# Varying a nanobody against an AlpA family transcriptional regulator

The target was an AlpA family transcriptional regulator from Pseudomonadota, or possibly one domain of it. The nanobody's site spanned a helical surface, a strand and neighboring loops. Every structure and binding effect described here was predicted by computation, not measured.

Target sequence: MKQAVAEELARRQERRNARPTGTAQYLGVSLATLWRWHAERPDFPRARKIGPRATVWDLNEIDAWLNAQEQ

Starting nanobody: EVQLLESGGGEVQPGGSLRLSCAASGFTVSENMMSWYRQAPGKQREWVSIIDPNGDTEYAESVKGRFTISRDNAKNTLYLQMSSLRAEDTAVYYCARLEFISIDGYIDTIRYWGQGTLVTVKP

Predicted starting complex, target first:
């Protein structure tokens, strides 16, 4: 029971995708700032197009980028 | 065909104001991420301000509180209202459209630039 729940949470963590508005909210910035960072910071995680009208960021990559900024 | 045509640059006294305009054709300003950049002599081009399709704006710290980005959707024109101008604001100012494209499943940015308009703040 506890191990299965932990494994499910880990899988959900590994597939954390967010659309532009959700990613901006996660970072605490405006949508304008999000796209500016995407456009101007080479190290900022790249958004992926996973469908014709579906653009997302992997929030695990966002977290990794945030950790790198603290260094 | 995307075209951006800046105007409104000139000489101004310290503390003065100018409004820059960027007339756009070949795309709709209100549906795009639009930015202002500037390049002072001997320096790299730097970001100044951005406005998104929702109308949300951001500014470089050096201009915050003094510059205002806006647009007139009926005229398909982007503006930069500059006030409390300082000598360090002297630069060629560029309007830019940011287009986000998919390359190999990832989003990249293409910038379309205007020709620039010179702003000179007298010493």
């Amino acid at each position: 029971m506890k191990q299965a729940v932990a494994e499910e949470l880990a899988r959900r963590q590994e597939r954390r995708n967010a659309r532009p508005t959700g990613t901006a909210q996660y970072l605490g910035v405006s949508l304008a700032t999000l796209w500016r960072w995407h456009a101007e910071r080479p190290d900022f995680p790249r958004a992926r197009k996973i469908g014709p009208r579906a653009t997302v960021w992997d929030l695990n990559e966002i977290d990794a980028w945030l950790n790198a900024q603290e260094q | 065909e995307v075209q951006l045509l800046e105007s409104g640059g000139g000489e101004v006294q310290p503390g003065g104001s100018l409004r820059l305009s960027c007339a756009a054709s070949g795309f709709t300003v209100s549906e795009n991420m639009m930015s202002w950049y500037r390049q002072a002599p001997g320096k790299q081009r730097e970001w100044v301000s951005i406005i998104d399709p929702n109308g949300d704006t951001e500014y470089a710290e050096s201009v915050k509180g003094r510059f205002t980005i806006s647009r007139d959707n009926a005229k398909n024109t982007l503006y930069l209202q500059m006030s409390s101008l300082r000598a360090e604001d002297t630069a060629v100012y560029y309007c830019a459209r940011l287009e986000f494209i998919s390359i190999d499943g990832y989003i990249d940015t293409i910038r379309y630039w205007g020709q620039g308009t010179l702003v000179t703040v007298k010493p």

Residues are numbered sequentially along each chain, not by an antibody scheme. The site's largely helical part ran from target S30 to E40, and its other part comprised R46 to K49 with T55. In the starting nanobody, CDR1 and CDR2 met the first part, and framework residues Y37 and W47 lay against target E40, with W47 also covering R36. CDR3 reached both parts, pairing its backbone with target A47 and K49. Each trial made one replacement in the working design, the best nanobody up to that point.

Trial 1. The predicted effect of F100->P in CDR3 was negative. The phenylalanine had rested against target W35, whereas the proline variant could not be placed reliably on the target. Proline restricts the backbone and may have disturbed the loop in this particular sequence, but there were no trustworthy contacts to show it. The starting nanobody remained the working design.

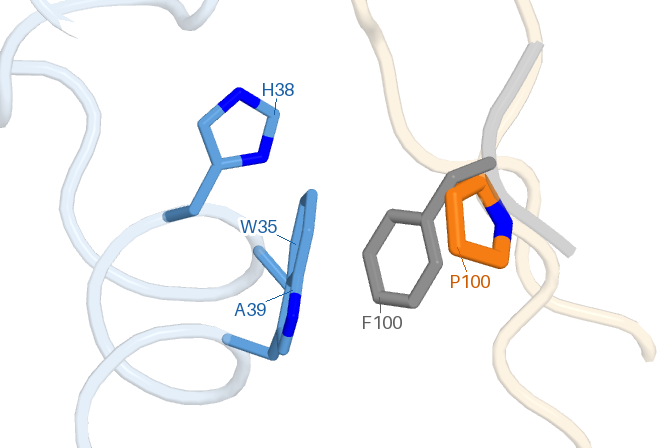
F100->P is shown near target W35, H38 and A39, with the old side chain gray, the new one orange and target residues blue. Only one of the repeated predictions is pictured each time, with dashes for its possible hydrogen bonds; some don't hold up in repeat predictions, and the text doesn't count them.

Trial 2. E58->D in CDR2 was expected to enhance affinity and was carried forward. Glutamate had hydrogen-bonded to target S30 and T33. Aspartate kept the T33 bond and formed a salt bridge with target R36, suggesting that the shorter side chain positioned the same negative charge better. Elsewhere, binder I50 came against R36, and binder R111 gained a salt bridge with target E40.

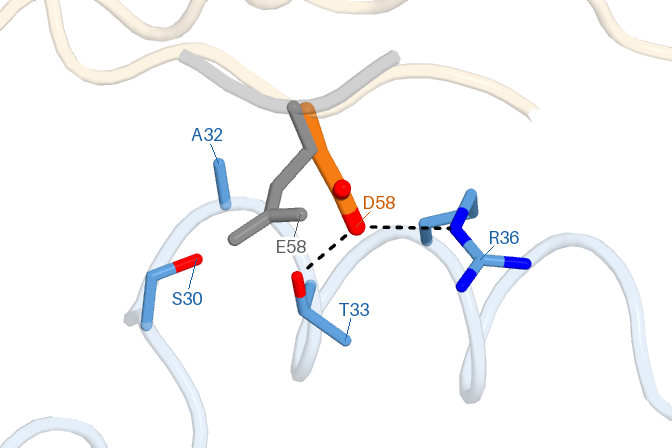
E58->D is shown with target S30, A32, T33 and R36.

Trial 3. With M33->R in CDR1, the nanobody was much less likely to bind, by the model. Methionine had lain against target W35, and no dependable complex emerged with arginine. A flexible, nonpolar side chain probably suited this spot better than a charged group that is costly to shield from water. M33 stayed.

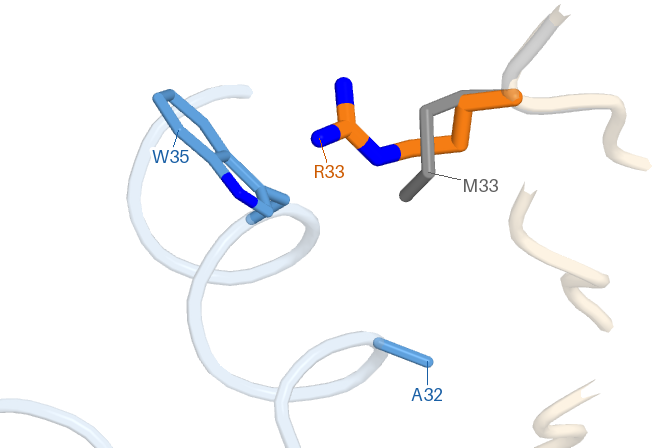
M33->R is laid onto the earlier design's pose beside target A32 and W35.

Trial 4. D52->L in CDR2 had a positive predicted effect and joined the working design. Aspartate had contacted only target A32, while leucine reached L31, A32 and W35. Covering this hydrophobic patch with a nonpolar side chain plausibly explained the gain. Binder D58 also settled against A32, although binder I50, I107 and T109 lost their packing against target R36, W35 and A39, respectively.

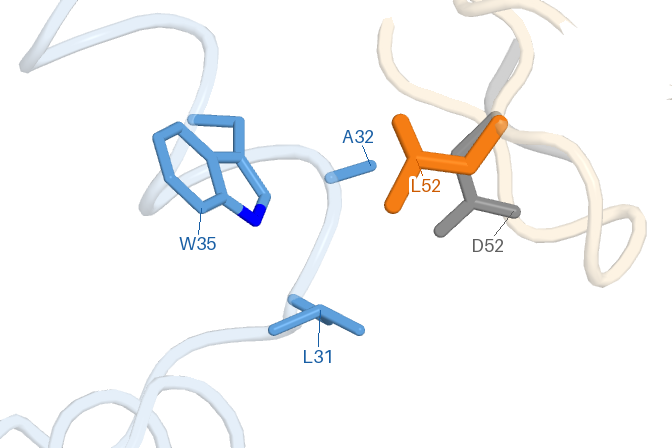
D52->L appears with target L31, A32 and W35.

Trial 5. The CDR3 replacement I103->W was expected to reduce affinity and was set aside. Isoleucine had only grazed target R46, and tryptophan made no consistent contact with the target. The larger ring thus added no interface, though so small a change in contacts did not explain the decline.

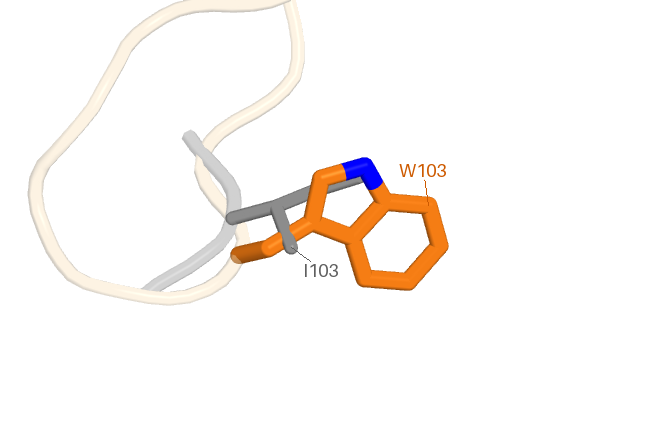
I103->W is shown with no target residue close enough to be drawn.

Trial 6. For S102->R in CDR3, the predicted effect was strongly negative. Serine had sat against target K49, and the arginine variant had no reliable placement. With target R46, R48 and K49 making this region positive, a long cationic side chain may have brought both repulsion and crowding. Serine was retained.

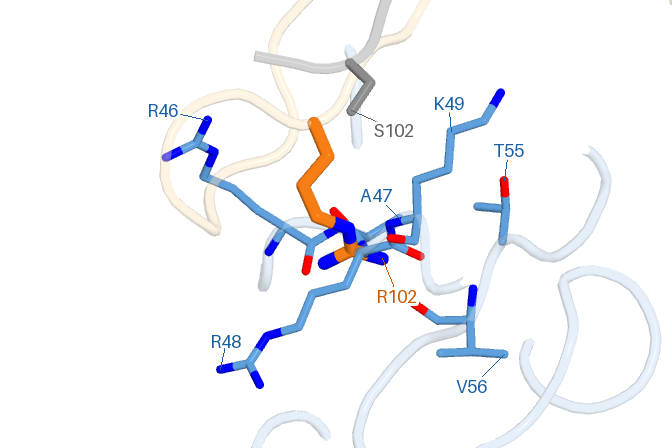
S102->R is overlaid on the earlier design's pose near target R46 to K49, T55 and V56.

Trial 7. F100->N in CDR3 made the nanobody more likely to bind, by the model, and was adopted. Asparagine lay against target W35 as phenylalanine had, and binder T109 regained its contact with target A39. An aromatic ring was therefore not needed to meet W35. The smaller residue may have let the loop settle more comfortably against the helix.

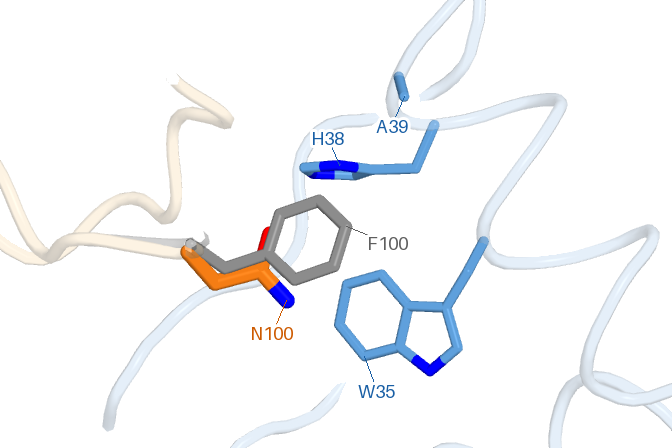
F100->N is drawn with target W35, H38 and A39.

Trial 8. I50->E in CDR2 was expected to reduce affinity sharply. Isoleucine had made only glancing contact with target A32 and R36, yet the glutamate variant yielded no convincing complex. One possible reason is that it put a charge in a sheltered spot, near where binder D58 already paired with R36. The working design kept I50.

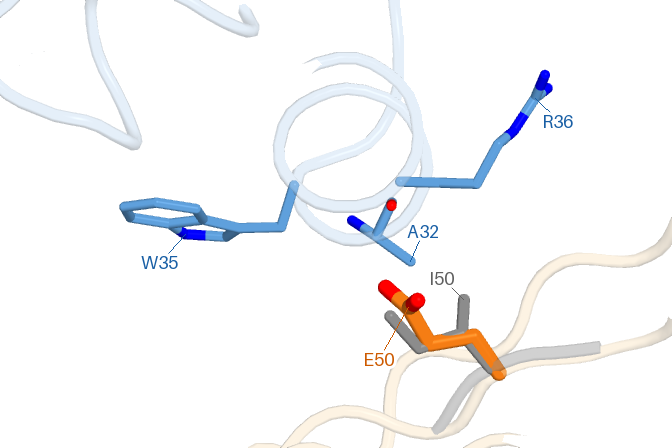
I50->E is laid onto the earlier design's pose with target A32, W35 and R36.

Trial 9. The predicted effect of I107->H in CDR3 was strongly negative, so isoleucine stayed. It had nestled against target H38, A47 and K49, with its backbone hydrogen-bonded to H38 and A47. Histidine kept the A47 and K49 interactions and added packing and a hydrogen bond with target T55, but lost both interactions with H38. The new bond apparently could not compensate for a polar ring in a niche suited to an aliphatic group.

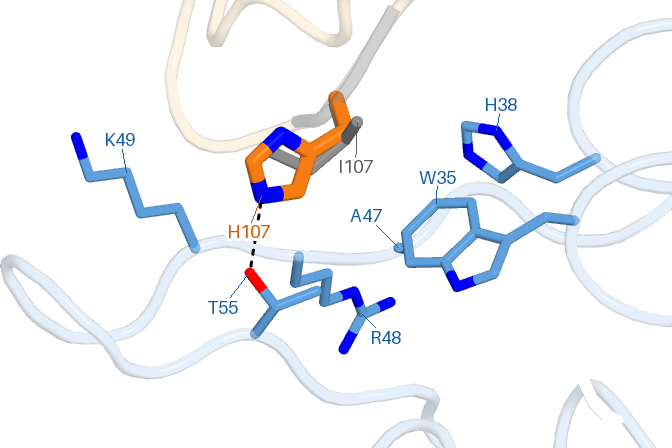
I107->H is shown among target W35, H38, A47, R48, K49 and T55.

Trial 10. By the model, D56->K in CDR2 left the nanobody less likely to bind, and it was dropped. Aspartate had brushed target L31 and A32, and lysine brushed only L31. Binder W47 lost its packing against target E40, and binder D58 lost its packing against A32 and T33. New contacts, including a hydrogen bond from D58 to target S30, seemingly did not offset this, so the charge reversal may have acted by shifting the surrounding interface.

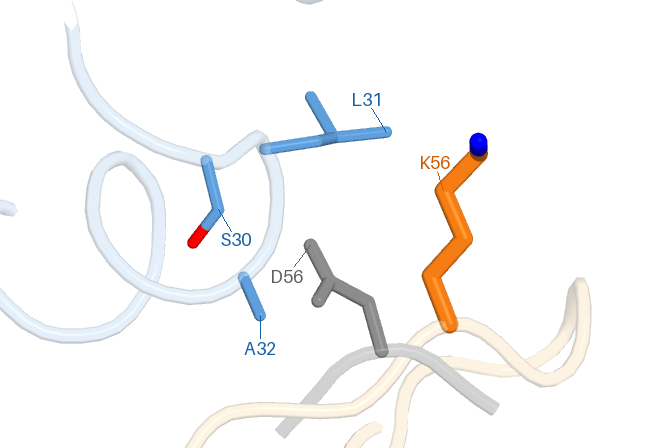
D56->K appears beside target S30, L31 and A32.

Trial 11. G105->Y in CDR3 had a negative predicted effect and was not kept. The backbone hydrogen bond with target K49 survived, and binder T109 gained a hydrogen bond to target H38, so the contacts did not account for the result. Glycine may have allowed a loop shape that is harder to adopt with a side chain.

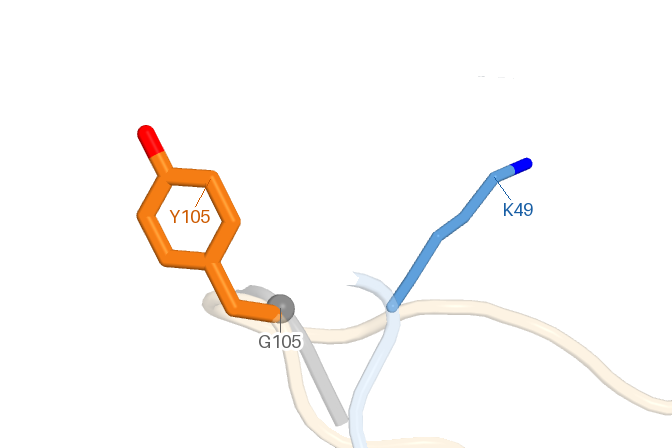
G105->Y is shown with target K49.

Trial 12. L98->I in CDR3 was expected to reduce affinity, and leucine remained. Both residues only skimmed target A39, leaving no explanation in the contacts. Isoleucine branches closer to the backbone, which might have fitted the base of the loop less well.

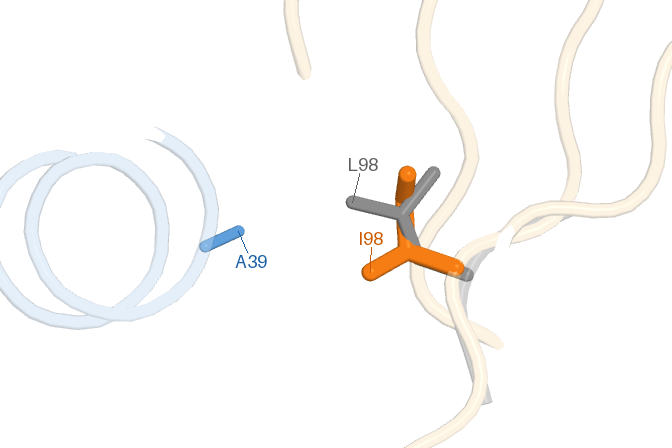
L98->I is drawn beside target A39.

Trial 13. The predicted effect of I107->L was neutral, and the working design stood. Leucine preserved the backbone hydrogen bonds to target H38 and A47 and the packing against A47 and K49. Its side chain met target W35 instead of H38, while binder N100 lost its W35 contact. The niche appeared to accept either aliphatic shape.

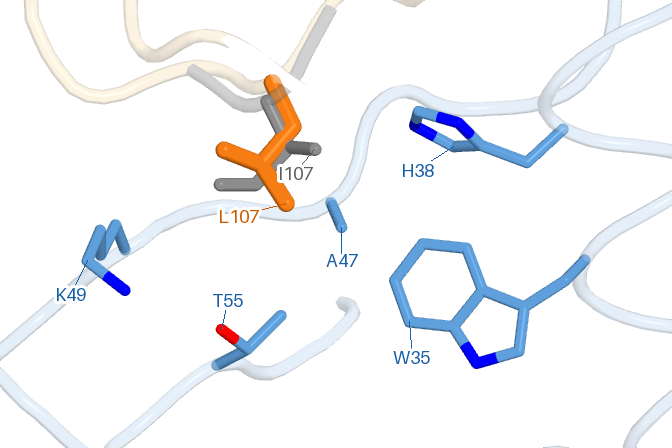
I107->L appears among target W35, H38, A47, K49 and T55.

Trial 14. R111->G in CDR3 made binding far less likely, by the model, and was rejected. Arginine had hydrogen-bonded to the backbone of target A39 and formed a salt bridge with E40, whereas glycine held no lasting contact. Other contacts shifted in both directions, but losing this charged anchor, perhaps along with a loosening of the loop, was the likeliest cause.

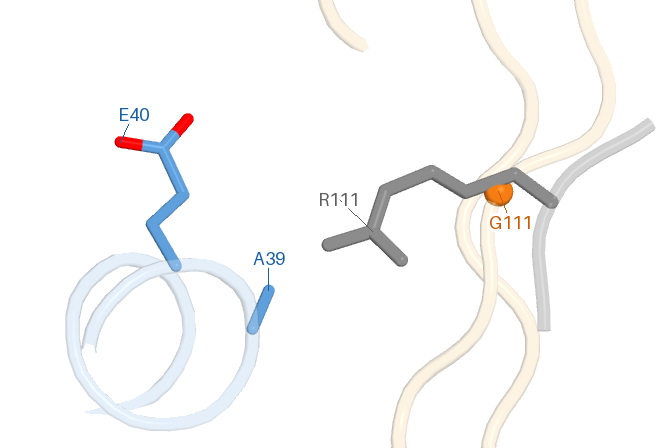
R111->G is shown with target A39 and E40.

Trial 15. R111->K was expected to leave affinity about the same, so arginine stayed. Lysine kept the salt bridge with target E40 but not the bond to the A39 backbone, and binder T109 gained a hydrogen bond to target H38. Set beside the glycine result, this suggested that positive charge was the main requirement here.

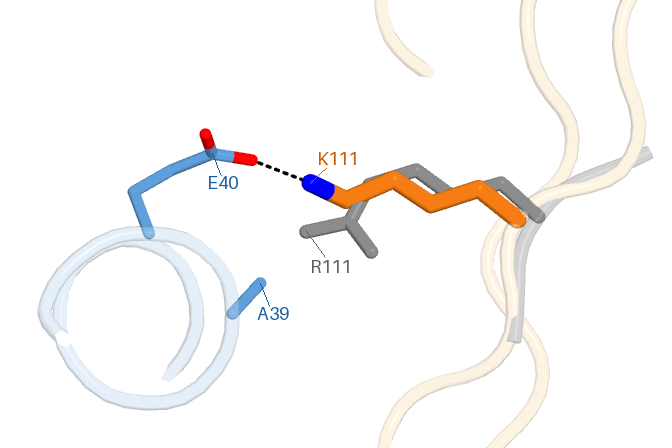
R111->K is drawn with target A39 and E40.

Trial 16. T57->V in CDR2 had essentially no predicted effect and was not adopted. Both residues lay at the fringe of target S30 and A32, and binder T109 again gained a bond to target H38. Valine resembles threonine with a methyl in place of the hydroxyl, so that hydroxyl probably contributed little.

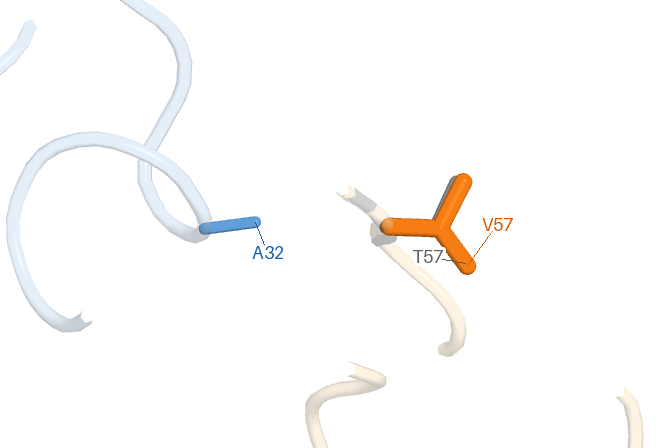
T57->V appears beside target A32.

Trial 17. I107->K was expected to reduce affinity greatly and was discarded. Lysine retained the backbone hydrogen bonds and reached target T55, but no longer packed against H38 or K49. Binder S102 also lost its contact with K49. Backbone pairing was evidently not enough, and a positive charge probably fitted poorly beside this basic strand.

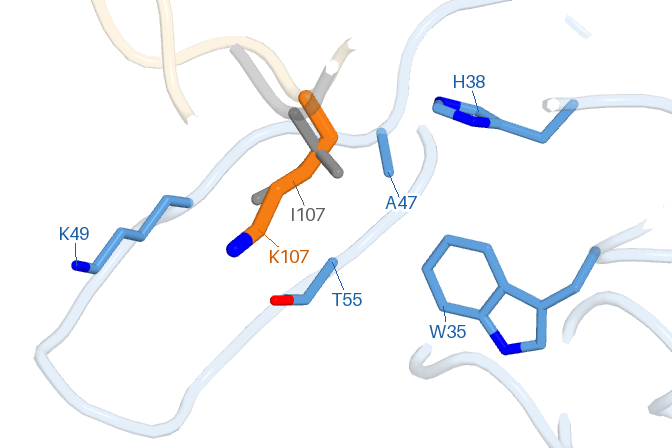
I107->K is shown among target W35, H38, A47, K49 and T55.

Trial 18. With N100->P, the nanobody was about as likely to bind as before, by the model, and asparagine was kept. Proline only grazed target W35, where asparagine had rested against it, so close contact seemed dispensable. Proline had fared worse in trial 1, but against phenylalanine and before L52 and D58 were present, suggesting that its effect depended on the rest of the interface.

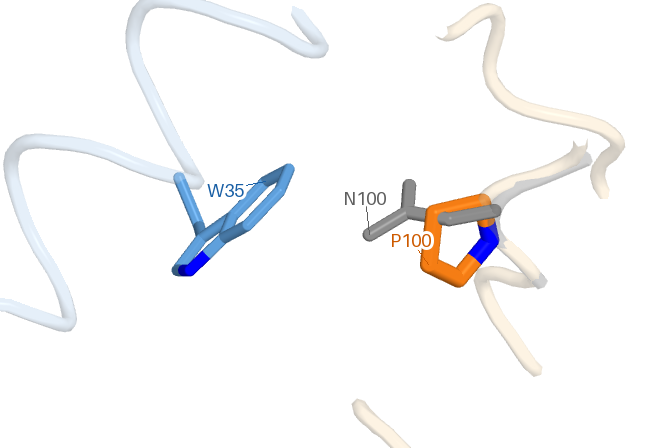
N100->P is drawn beside target W35.

Trial 19. The predicted effect of G105->S was strongly negative, and glycine remained. The backbone bond with target K49 persisted, although binder S102 lost its packing against that residue. Since both small serine and bulky tyrosine were unfavorable, glycine's backbone freedom was a likelier explanation than side-chain size alone.

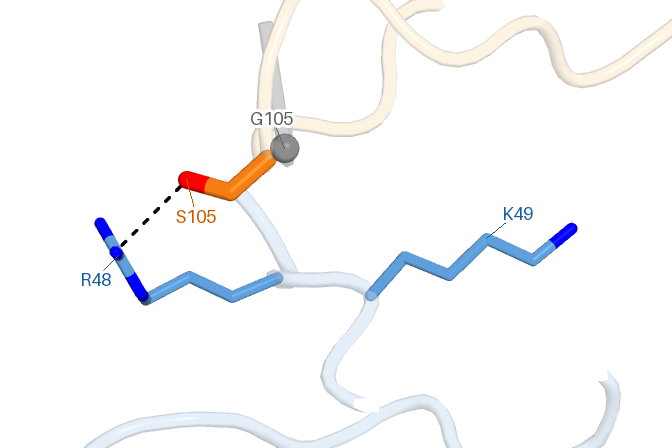
G105->S is shown with target R48 and K49.

The best design overall was the working design reached in trial 7, carrying D52->L/E58->D/F100->N. By the model, it was far more likely to bind than the starting nanobody, although confidence in its predicted interface was moderate.

Final nanobody: EVQLLESGGGEVQPGGSLRLSCAASGFTVSENMMSWYRQAPGKQREWVSIILPNGDTDYAESVKGRFTISRDNAKNTLYLQMSSLRAEDTAVYYCARLENISIDGYIDTIRYWGQGTLVTVKP

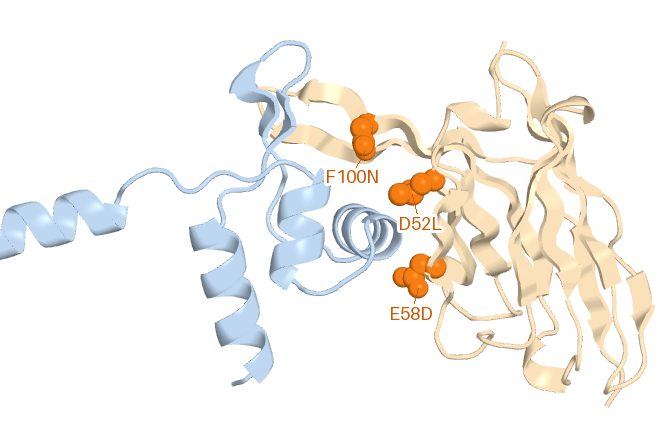
The whole final complex is shown with the target pale blue, the binder pale orange and the side chains that differ from the start as orange spheres.

Along the target's helical surface, the predictions favored nonpolar cover flanked by complementary charges. Binder L52 covered target L31, A32 and W35, and binder M33 also met W35. A short acidic side chain at binder position 58 paired with target R36, and either arginine or lysine at 111 paired with target E40. At binder position 100, asparagine was preferred to phenylalanine, and proline did about as well as asparagine in the final background.

Along the basic strand, the predictions favored backbone pairing supported by glycine at binder position 105 and isoleucine or leucine at 107. Binder Y106 lay against target R46 and R48, and binder D108 formed a salt bridge with R46, but like framework Y37 and W47 they were never varied. The predictions weighed most heavily against arginine at binder positions 33 and 102, glutamate at 50, serine at 105, histidine or lysine at 107, and glycine at 111. They also disfavored lysine at 56, isoleucine at 98, tryptophan at 103 and tyrosine at 105, so even positions with little side-chain contact were not necessarily free to change.